Researcher: The target is a DUF3284 domain-containing protein from Bacillota: MVTNEIYIQQTPDVIYAYLEKELCKAFSCQPGQLLGKKITHTQKIYGKSIEMDQEVTERVRGESLAFVSVYGQDSLVVRYQILADEEGWSRVILTESADSTNKFKSLNYKLFSLPVLRNVGKKKLYRKLTALKLSLEKE
The starting design is a 77-residue minibinder: SNDDEAMERILRALLTEARKVRNGGDEAWERMRERFGRTVRRIMGEDEAETFLWLFFMIFGFDDMDDFVDELEDLFQ

A model of the two together, with the target as the first chain:
């Protein structure tokens, strides 16, 4: 599990509406259809075409959105959580969690547990959060 | 152990490839991904490499590799 966070000078409702809209675009549906919505897509990864399934797993208005990506026995959950701060602005927490039905035998899960890769992962999450902040602060 | 040795070989391969593409364009990144993918498959075997490479792509993507160079050079001093 890798996590990071950022402060955004927007209310939780504004941030949620933006994230929900972006997720609706990605899943090609309306907000009321989001929870449980599934899509399949193919992407070229390291010279190989990979087919993965995605599903929206959490939709709590003004508070959180999450989806899972599944390939074989492995999954990655991406979760946004939005918390009001003392001044009515927002702290946005982004978390990425990988899991497997066979993780006890997996060398790769040992690798992703190393501090060196976790640090890079936290920096990547912060860049994603910064891009979100900039999008929300465009006039 | 064999896991520790394999992990070190993968991290050293990542550092080597990240250094090569540091200011490269899209073609350099694509060649890095292919070389790194082949190296990981050779070290871990096809099945475990498939999972690692999928998770690596999903978590890190193809953005800036400078963070990898910075962290890995500190590790291997």
Where do they meet?

Modeller: The binder's third helix lies between the target's strands, around Ser69 to Leu76, and its helical stretch from Leu107 to Arg127. The other binder helices flank it, reaching that stretch and the target's Tyr46 loop. Every structure and binding outcome here is a computed prediction, with nothing measured.

Researcher: One mutant has leucine in place of Arg33, aspartate in place of Glu48, alanine in place of Leu53 and methionine in place of Glu71. Arg33 and Leu53 touch target Tyr46, Glu48 hydrogen-bonds to the target backbone, and Glu71 pairs with target Lys123. What is the verdict?

Modeller: Unfavourable; predicted binding goes down. Asp48 loses one backbone bond, and Met71 packs without a salt bridge. Either could contribute. We keep the starting design as the working design.

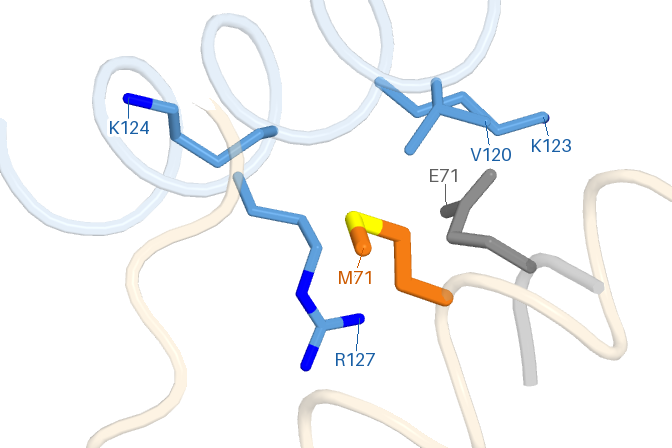
Methionine in place of Glu71 near target Val120, Lys123, Lys124 and Arg127, with the old binder overlaid on the new pose; old side chains are gray, new ones orange and target residues blue. These views use one predicted model apiece and draw its polar contacts as dashes; the description keeps to bonds found in a majority of the models.

Researcher: What does methionine in place of Ile59, which rests on target Leu76 and Phe112, do to the complex's strength?

Modeller: Nothing notable is predicted, so it is set aside. Methionine keeps Leu76 and trades Phe112 for target Val2 and a backbone bond to Lys124, apparently an even exchange.

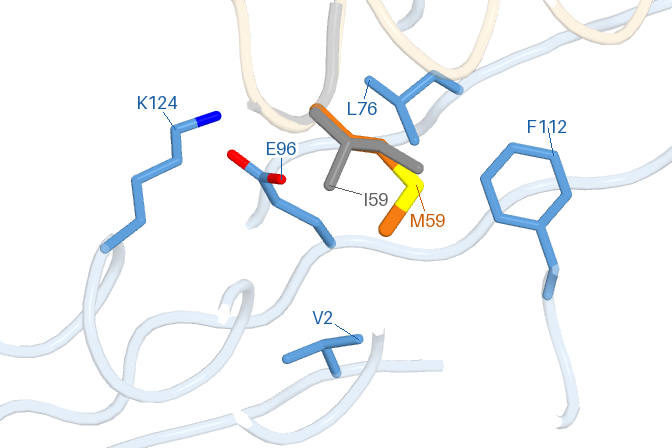
Methionine in place of Ile59, with target Val2, Leu76, Phe112 and Lys124.

Researcher: Take phenylalanine in place of Ile10, tryptophan in place of Phe52, lysine in place of Asp64 and glutamine in place of Glu71. Ile10 grazes target Leu111, Phe52 covers Leu111 and Phe112, and the acids face Arg127 and Lys123. Good or bad?

Modeller: Bad for predicted binding. Trp52 loses Leu111, and Gln71 touches only Arg127. Removing negative charge beside this basic target patch plausibly contributes.

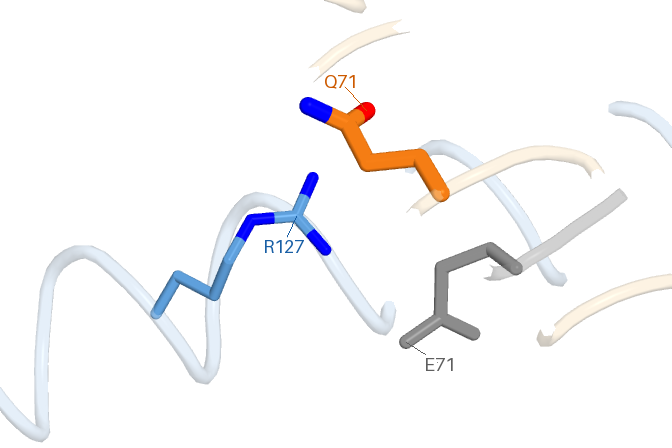
Glutamine in place of Glu71 beside target Arg127, with the old binder overlaid on the new pose.

Researcher: What is expected from aspartate in place of Glu48 alone? The glutamate bonds to the backbone of target Leu107 and Asn108.

Modeller: Binding is likely impaired relative to the working design. Aspartate makes no lasting contact. It has the same charge but one carbon fewer, suggesting that reach matters here.

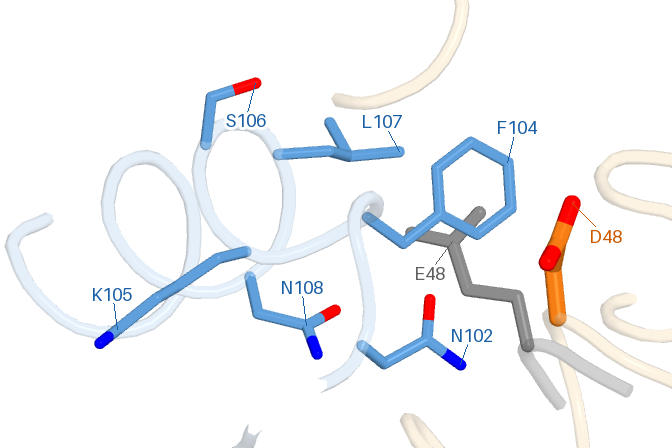
Aspartate in place of Glu48, near target Phe104, Leu107 and Asn108.

Researcher: Consider phenylalanine in place of Leu11, lysine in place of Arg33, arginine in place of Asp67 and aspartate in place of Glu71. The originals meet target Leu111 and Leu114, Tyr46, Arg127 and Lys123, respectively. Is the effect positive, negative or null?

Modeller: Negative for predicted affinity. Phe11 shifts to target Leu117, and Asp71 still forms salt bridges. Arg67 puts a positive charge beside Arg127, so repulsion is one suspect among the four mutations.

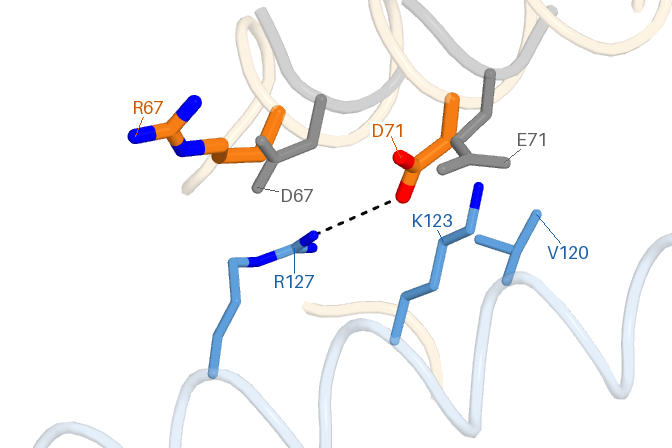
Aspartate in place of Glu71 and arginine in place of Asp67 near target Val120, Lys123 and Arg127, with the old binder overlaid on the new pose.

Researcher: Next come asparagine in place of Met7, tyrosine in place of Arg41, tyrosine in place of Trp54 and asparagine in place of Asp67. Met7 nestles among target leucines, Arg41 bonds to Tyr46's backbone, Trp54 covers the strands and Asp67 pairs with Arg127. Would this bind differently?

Modeller: Yes, far more weakly in the prediction. Asn7 retains only Leu111, Tyr41 loses the backbone bond, Tyr54 packs differently and Asn67 loses its salt bridge. These losses probably add up.

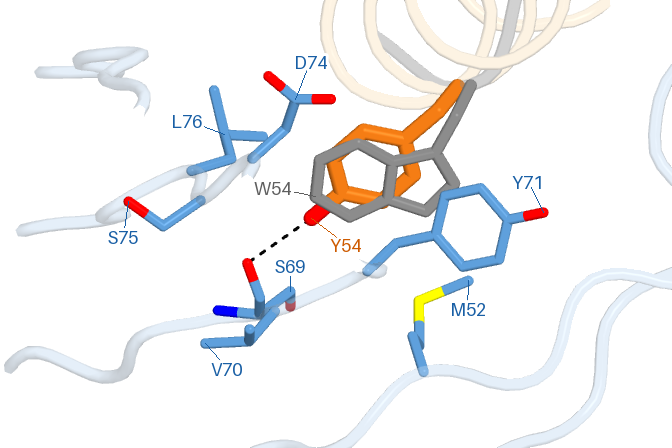
Tyrosine in place of Trp54, with target Met52, Ser69, Tyr71 and Asp74.

Researcher: What verdict goes to phenylalanine in place of Trp29, methionine in place of Glu48, histidine in place of Leu55 and methionine in place of Ile59? Trp29 has no stable contact, Glu48 holds the target backbone, Leu55 touches Ala98 and Phe112, and Ile59 touches Leu76 and Phe112.

Modeller: Favourable; predicted binding goes up, and this becomes the working design. Met48 reaches target Lys105, Leu107 and Asn108. His55 keeps its packing and adds hydrogen bonds to the backbone of target Ser75 and Asp99, which leucine's side chain cannot make. Both may help, though neither is isolated, and Met59 alone looks neutral.

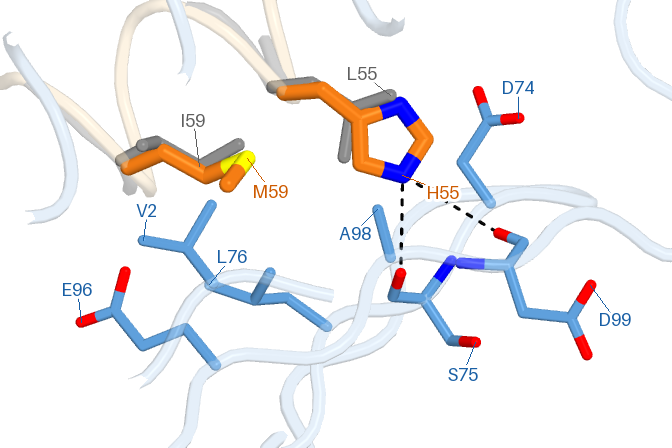
Histidine in place of Leu55 and methionine in place of Ile59, with target Ser75, Leu76, Ala98 and Asp99.

Researcher: Asn2 sits near the binder's tip without a regular target partner. How does leucine in place of Asn2 affect the complex?

Modeller: It is predicted to weaken it. Leucine gains target Leu107 and Lys110, but binder Asp3 loses its links to Ser106 and Lys110. The rearrangement may cost more than it gains.

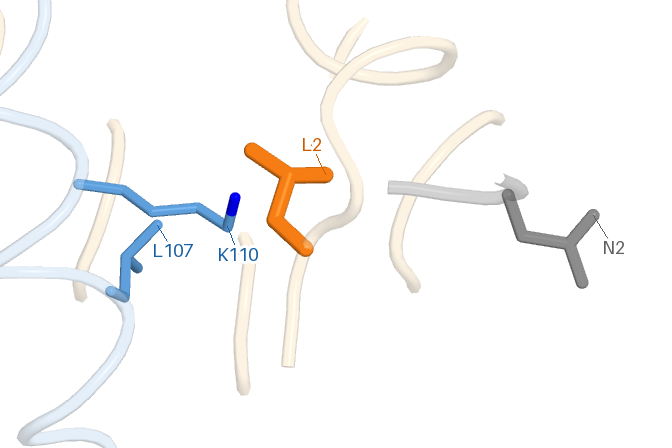
Leucine in place of Asn2 near target Leu107 and Lys110, with the old binder overlaid on the new pose.

Researcher: Now take leucine in place of Phe52, methionine in place of Trp54, serine in place of Met58 and lysine in place of Asp67. The first three cover target Phe112, the strands and Met52, while Asp67 pairs with Arg127. Good or bad?

Modeller: Very bad for predicted binding, and the placement is too uncertain to read contacts from. Shrinking three central side chains while reversing a charge probably removes too much support.

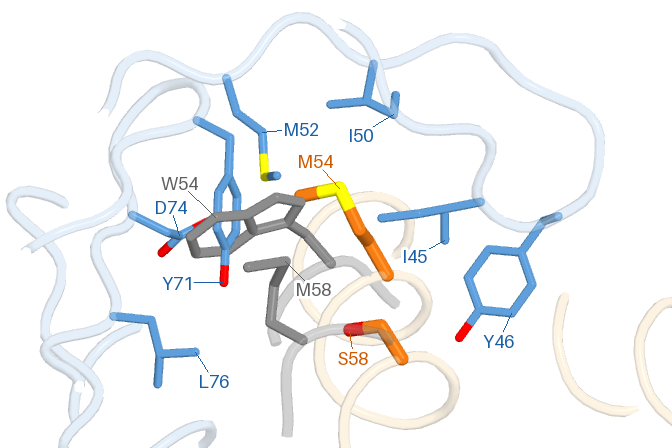
Methionine in place of Trp54 and serine in place of Met58, with target Met52, Tyr71, Asp74 and Leu76.

Researcher: What should we expect from tryptophan in place of Asp3, glycine in place of Ala6, isoleucine in place of Leu11 and leucine in place of Phe57? The originals touch target Lys110, Leu107, Leu114 and the Tyr46 region, respectively.

Modeller: Binding is likely much impaired. Leu57 keeps its partners, but Trp3 has no salt bridge, Gly6 loses contact and Ile11 moves to target Leu117. Glycine may also loosen the binder's first helix.

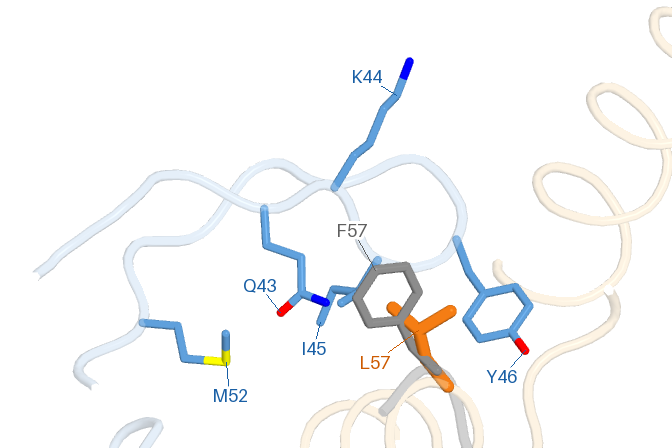
Leucine in place of Phe57, with target Gln43, Ile45 and Tyr46.

Researcher: Phe56 only brushes target Tyr46, Phe112 and Leu117. Is tyrosine in place of Phe56 positive, negative or null?

Modeller: Strongly negative for predicted affinity, although tyrosine settles against Tyr46 and Leu117. Its hydroxyl gains no hydrogen bond to the target and may suit these greasy surroundings poorly.

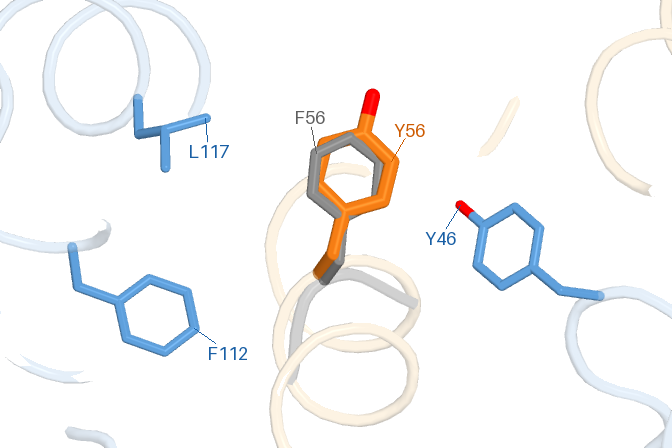
Tyrosine in place of Phe56, with target Tyr46, Phe112 and Leu117.

Researcher: Would glutamine in place of Arg33, which lies against target Tyr46, change binding?

Modeller: Yes, it is predicted to bind more strongly and joins the working design. Glutamine still touches Tyr46, and no added contact explains the gain. Shedding positive charge near target Lys44 might help.

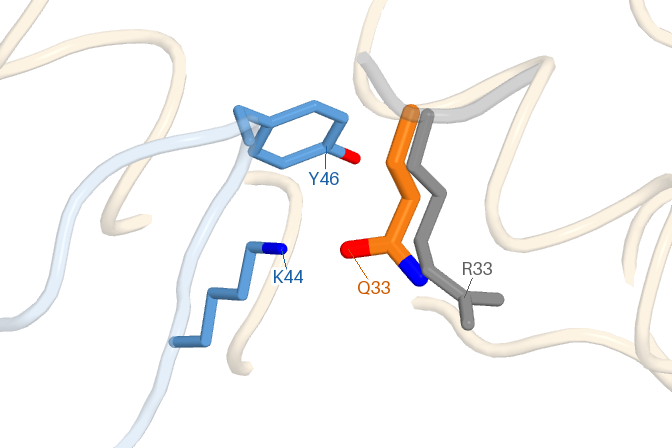
Glutamine in place of Arg33, with target Lys44 and Tyr46.

Researcher: What is the verdict on lysine in place of Met7, glutamine in place of Phe68, glutamate in place of Asp74 and histidine in place of Leu75? Met7 sits among target leucines, Phe68 covers Val116, Leu117 and Val120, and Leu75 touches Val116. Binder Asp74 has no steady partner.

Modeller: Very unfavourable; predicted binding drops sharply. Lys7 keeps its neighbours but brings charge among the leucines and beside target Lys110. Gln68 retains only Val120. Polar groups on these hydrophobic patches are the likely cost.

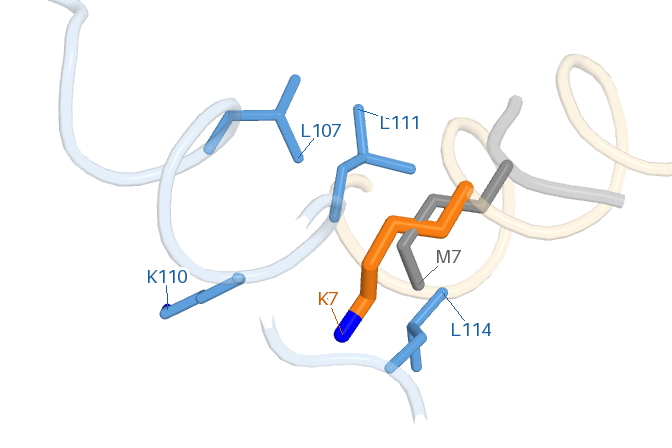
Lysine in place of Met7, with target Leu107, Lys110, Leu111 and Leu114.

Researcher: Consider lysine in place of Asp3, proline in place of Ala6, arginine in place of Glu34 and leucine in place of Phe57. The acids pair with target Lys110 and Lys44, Ala6 touches Leu107, and Phe57 meets Gln43, Ile45 and Tyr46. What happens to the complex's strength?

Modeller: Little, by prediction, so the working design stays. Both salt bridges and Ala6's contact vanish, while Leu57 holds Ile45 and Tyr46. Those edge contacts may be dispensable, or offset by extra packing from binder Trp54 and Phe60.

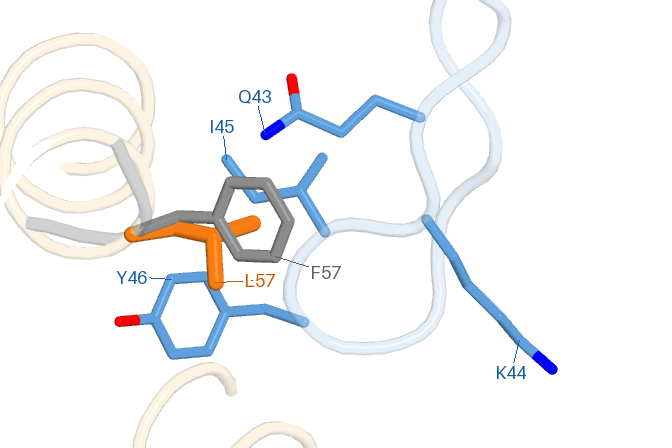
Leucine in place of Phe57, with target Gln43, Lys44, Ile45 and Tyr46.

Researcher: Asn23 lies in a binder loop away from the target. Is aspartate in place of Asn23 good or bad?

Modeller: Very bad for predicted binding. Aspartate makes no target contact either, so the interface offers no clear explanation. An effect on the binder's own fold is possible.

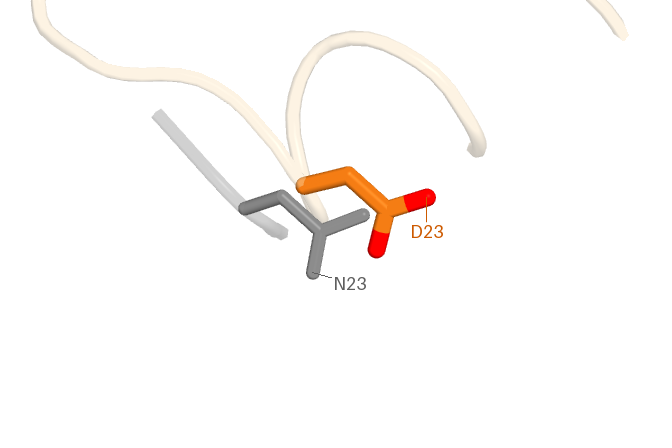
Aspartate in place of Asn23, with no target residue close enough to draw.

Researcher: What is expected from proline in place of Asp4, alanine in place of Thr39, proline in place of Phe62 and alanine in place of Leu72? Only Leu72 currently has a steady contact, with target Val116.

Modeller: Binding is likely improved, and all four enter the working design. Ala72 merely grazes Val116, and the others stay off the target. Elsewhere, binder Leu11 gains Val116 and Gln33 bonds to Tyr46's backbone. The benefit seems indirect and cannot be assigned to one mutation.

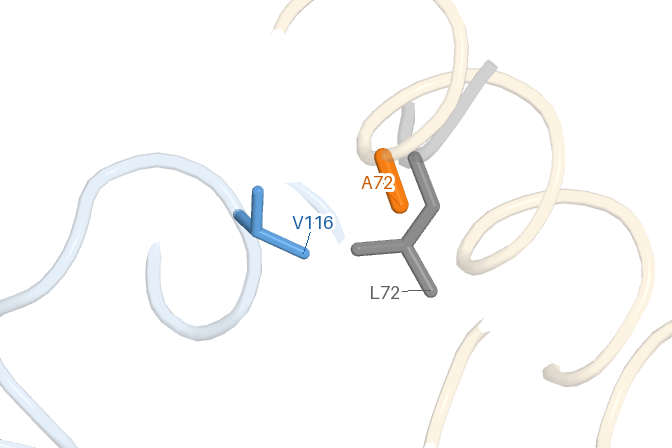
Alanine in place of Leu72, beside target Val116.

Researcher: Leu75 now just skims target Val116. Is lysine in place of Leu75 positive, negative or null?

Modeller: Null for predicted affinity, so leucine stays. Lysine lies against Val116, probably using its hydrocarbon stem while its charge remains in water.

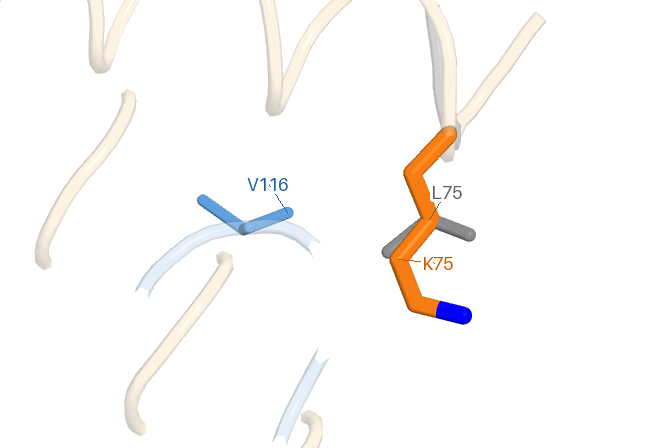
Lysine in place of Leu75, beside target Val116.

Researcher: Which design comes out best?

Modeller: The one carrying Pro4, Phe29, Gln33, Ala39, Met48, His55, Met59, Pro62 and Ala72. It is predicted to bind far better than the start, with a confidently modelled interface: SNDPEAMERILRALLTEARKVRNGGDEAFERMQERFGRAVRRIMGEDMAETFLWHFFMMFGPDDMDDFVDEAEDLFQ

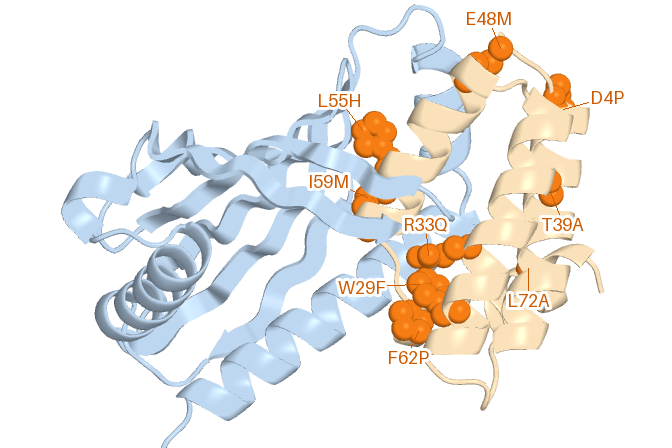
The final complex, with the target pale blue, the binder pale orange and side chains that differ from the start as orange spheres.

Researcher: What does this target want from a binder?

Modeller: The predictions favour a largely hydrophobic centre. Binder Trp54 and Met58 cover the target's strands, Phe52 and Phe56 meet Phe112, Met7 sits among the leucines, and Phe68 covers Val116 to Val120. His55 adds hydrogen bonds within that packing. Position 48 seems to need reach, glutamine is preferred to arginine at 33, and acids at 64, 67 and 71 complement target Lys123 and Arg127. Much of this rests on combined mutations, so individual contributions remain uncertain.

Positions 59 and 75 tolerate some change. The predictions argue against shrinking the central side chains, putting polar groups on the hydrophobic patches or facing Arg127 with positive charge. They also disfavour Asp48, Tyr56, Leu2 and Asp23 in the binder, each costly on its own.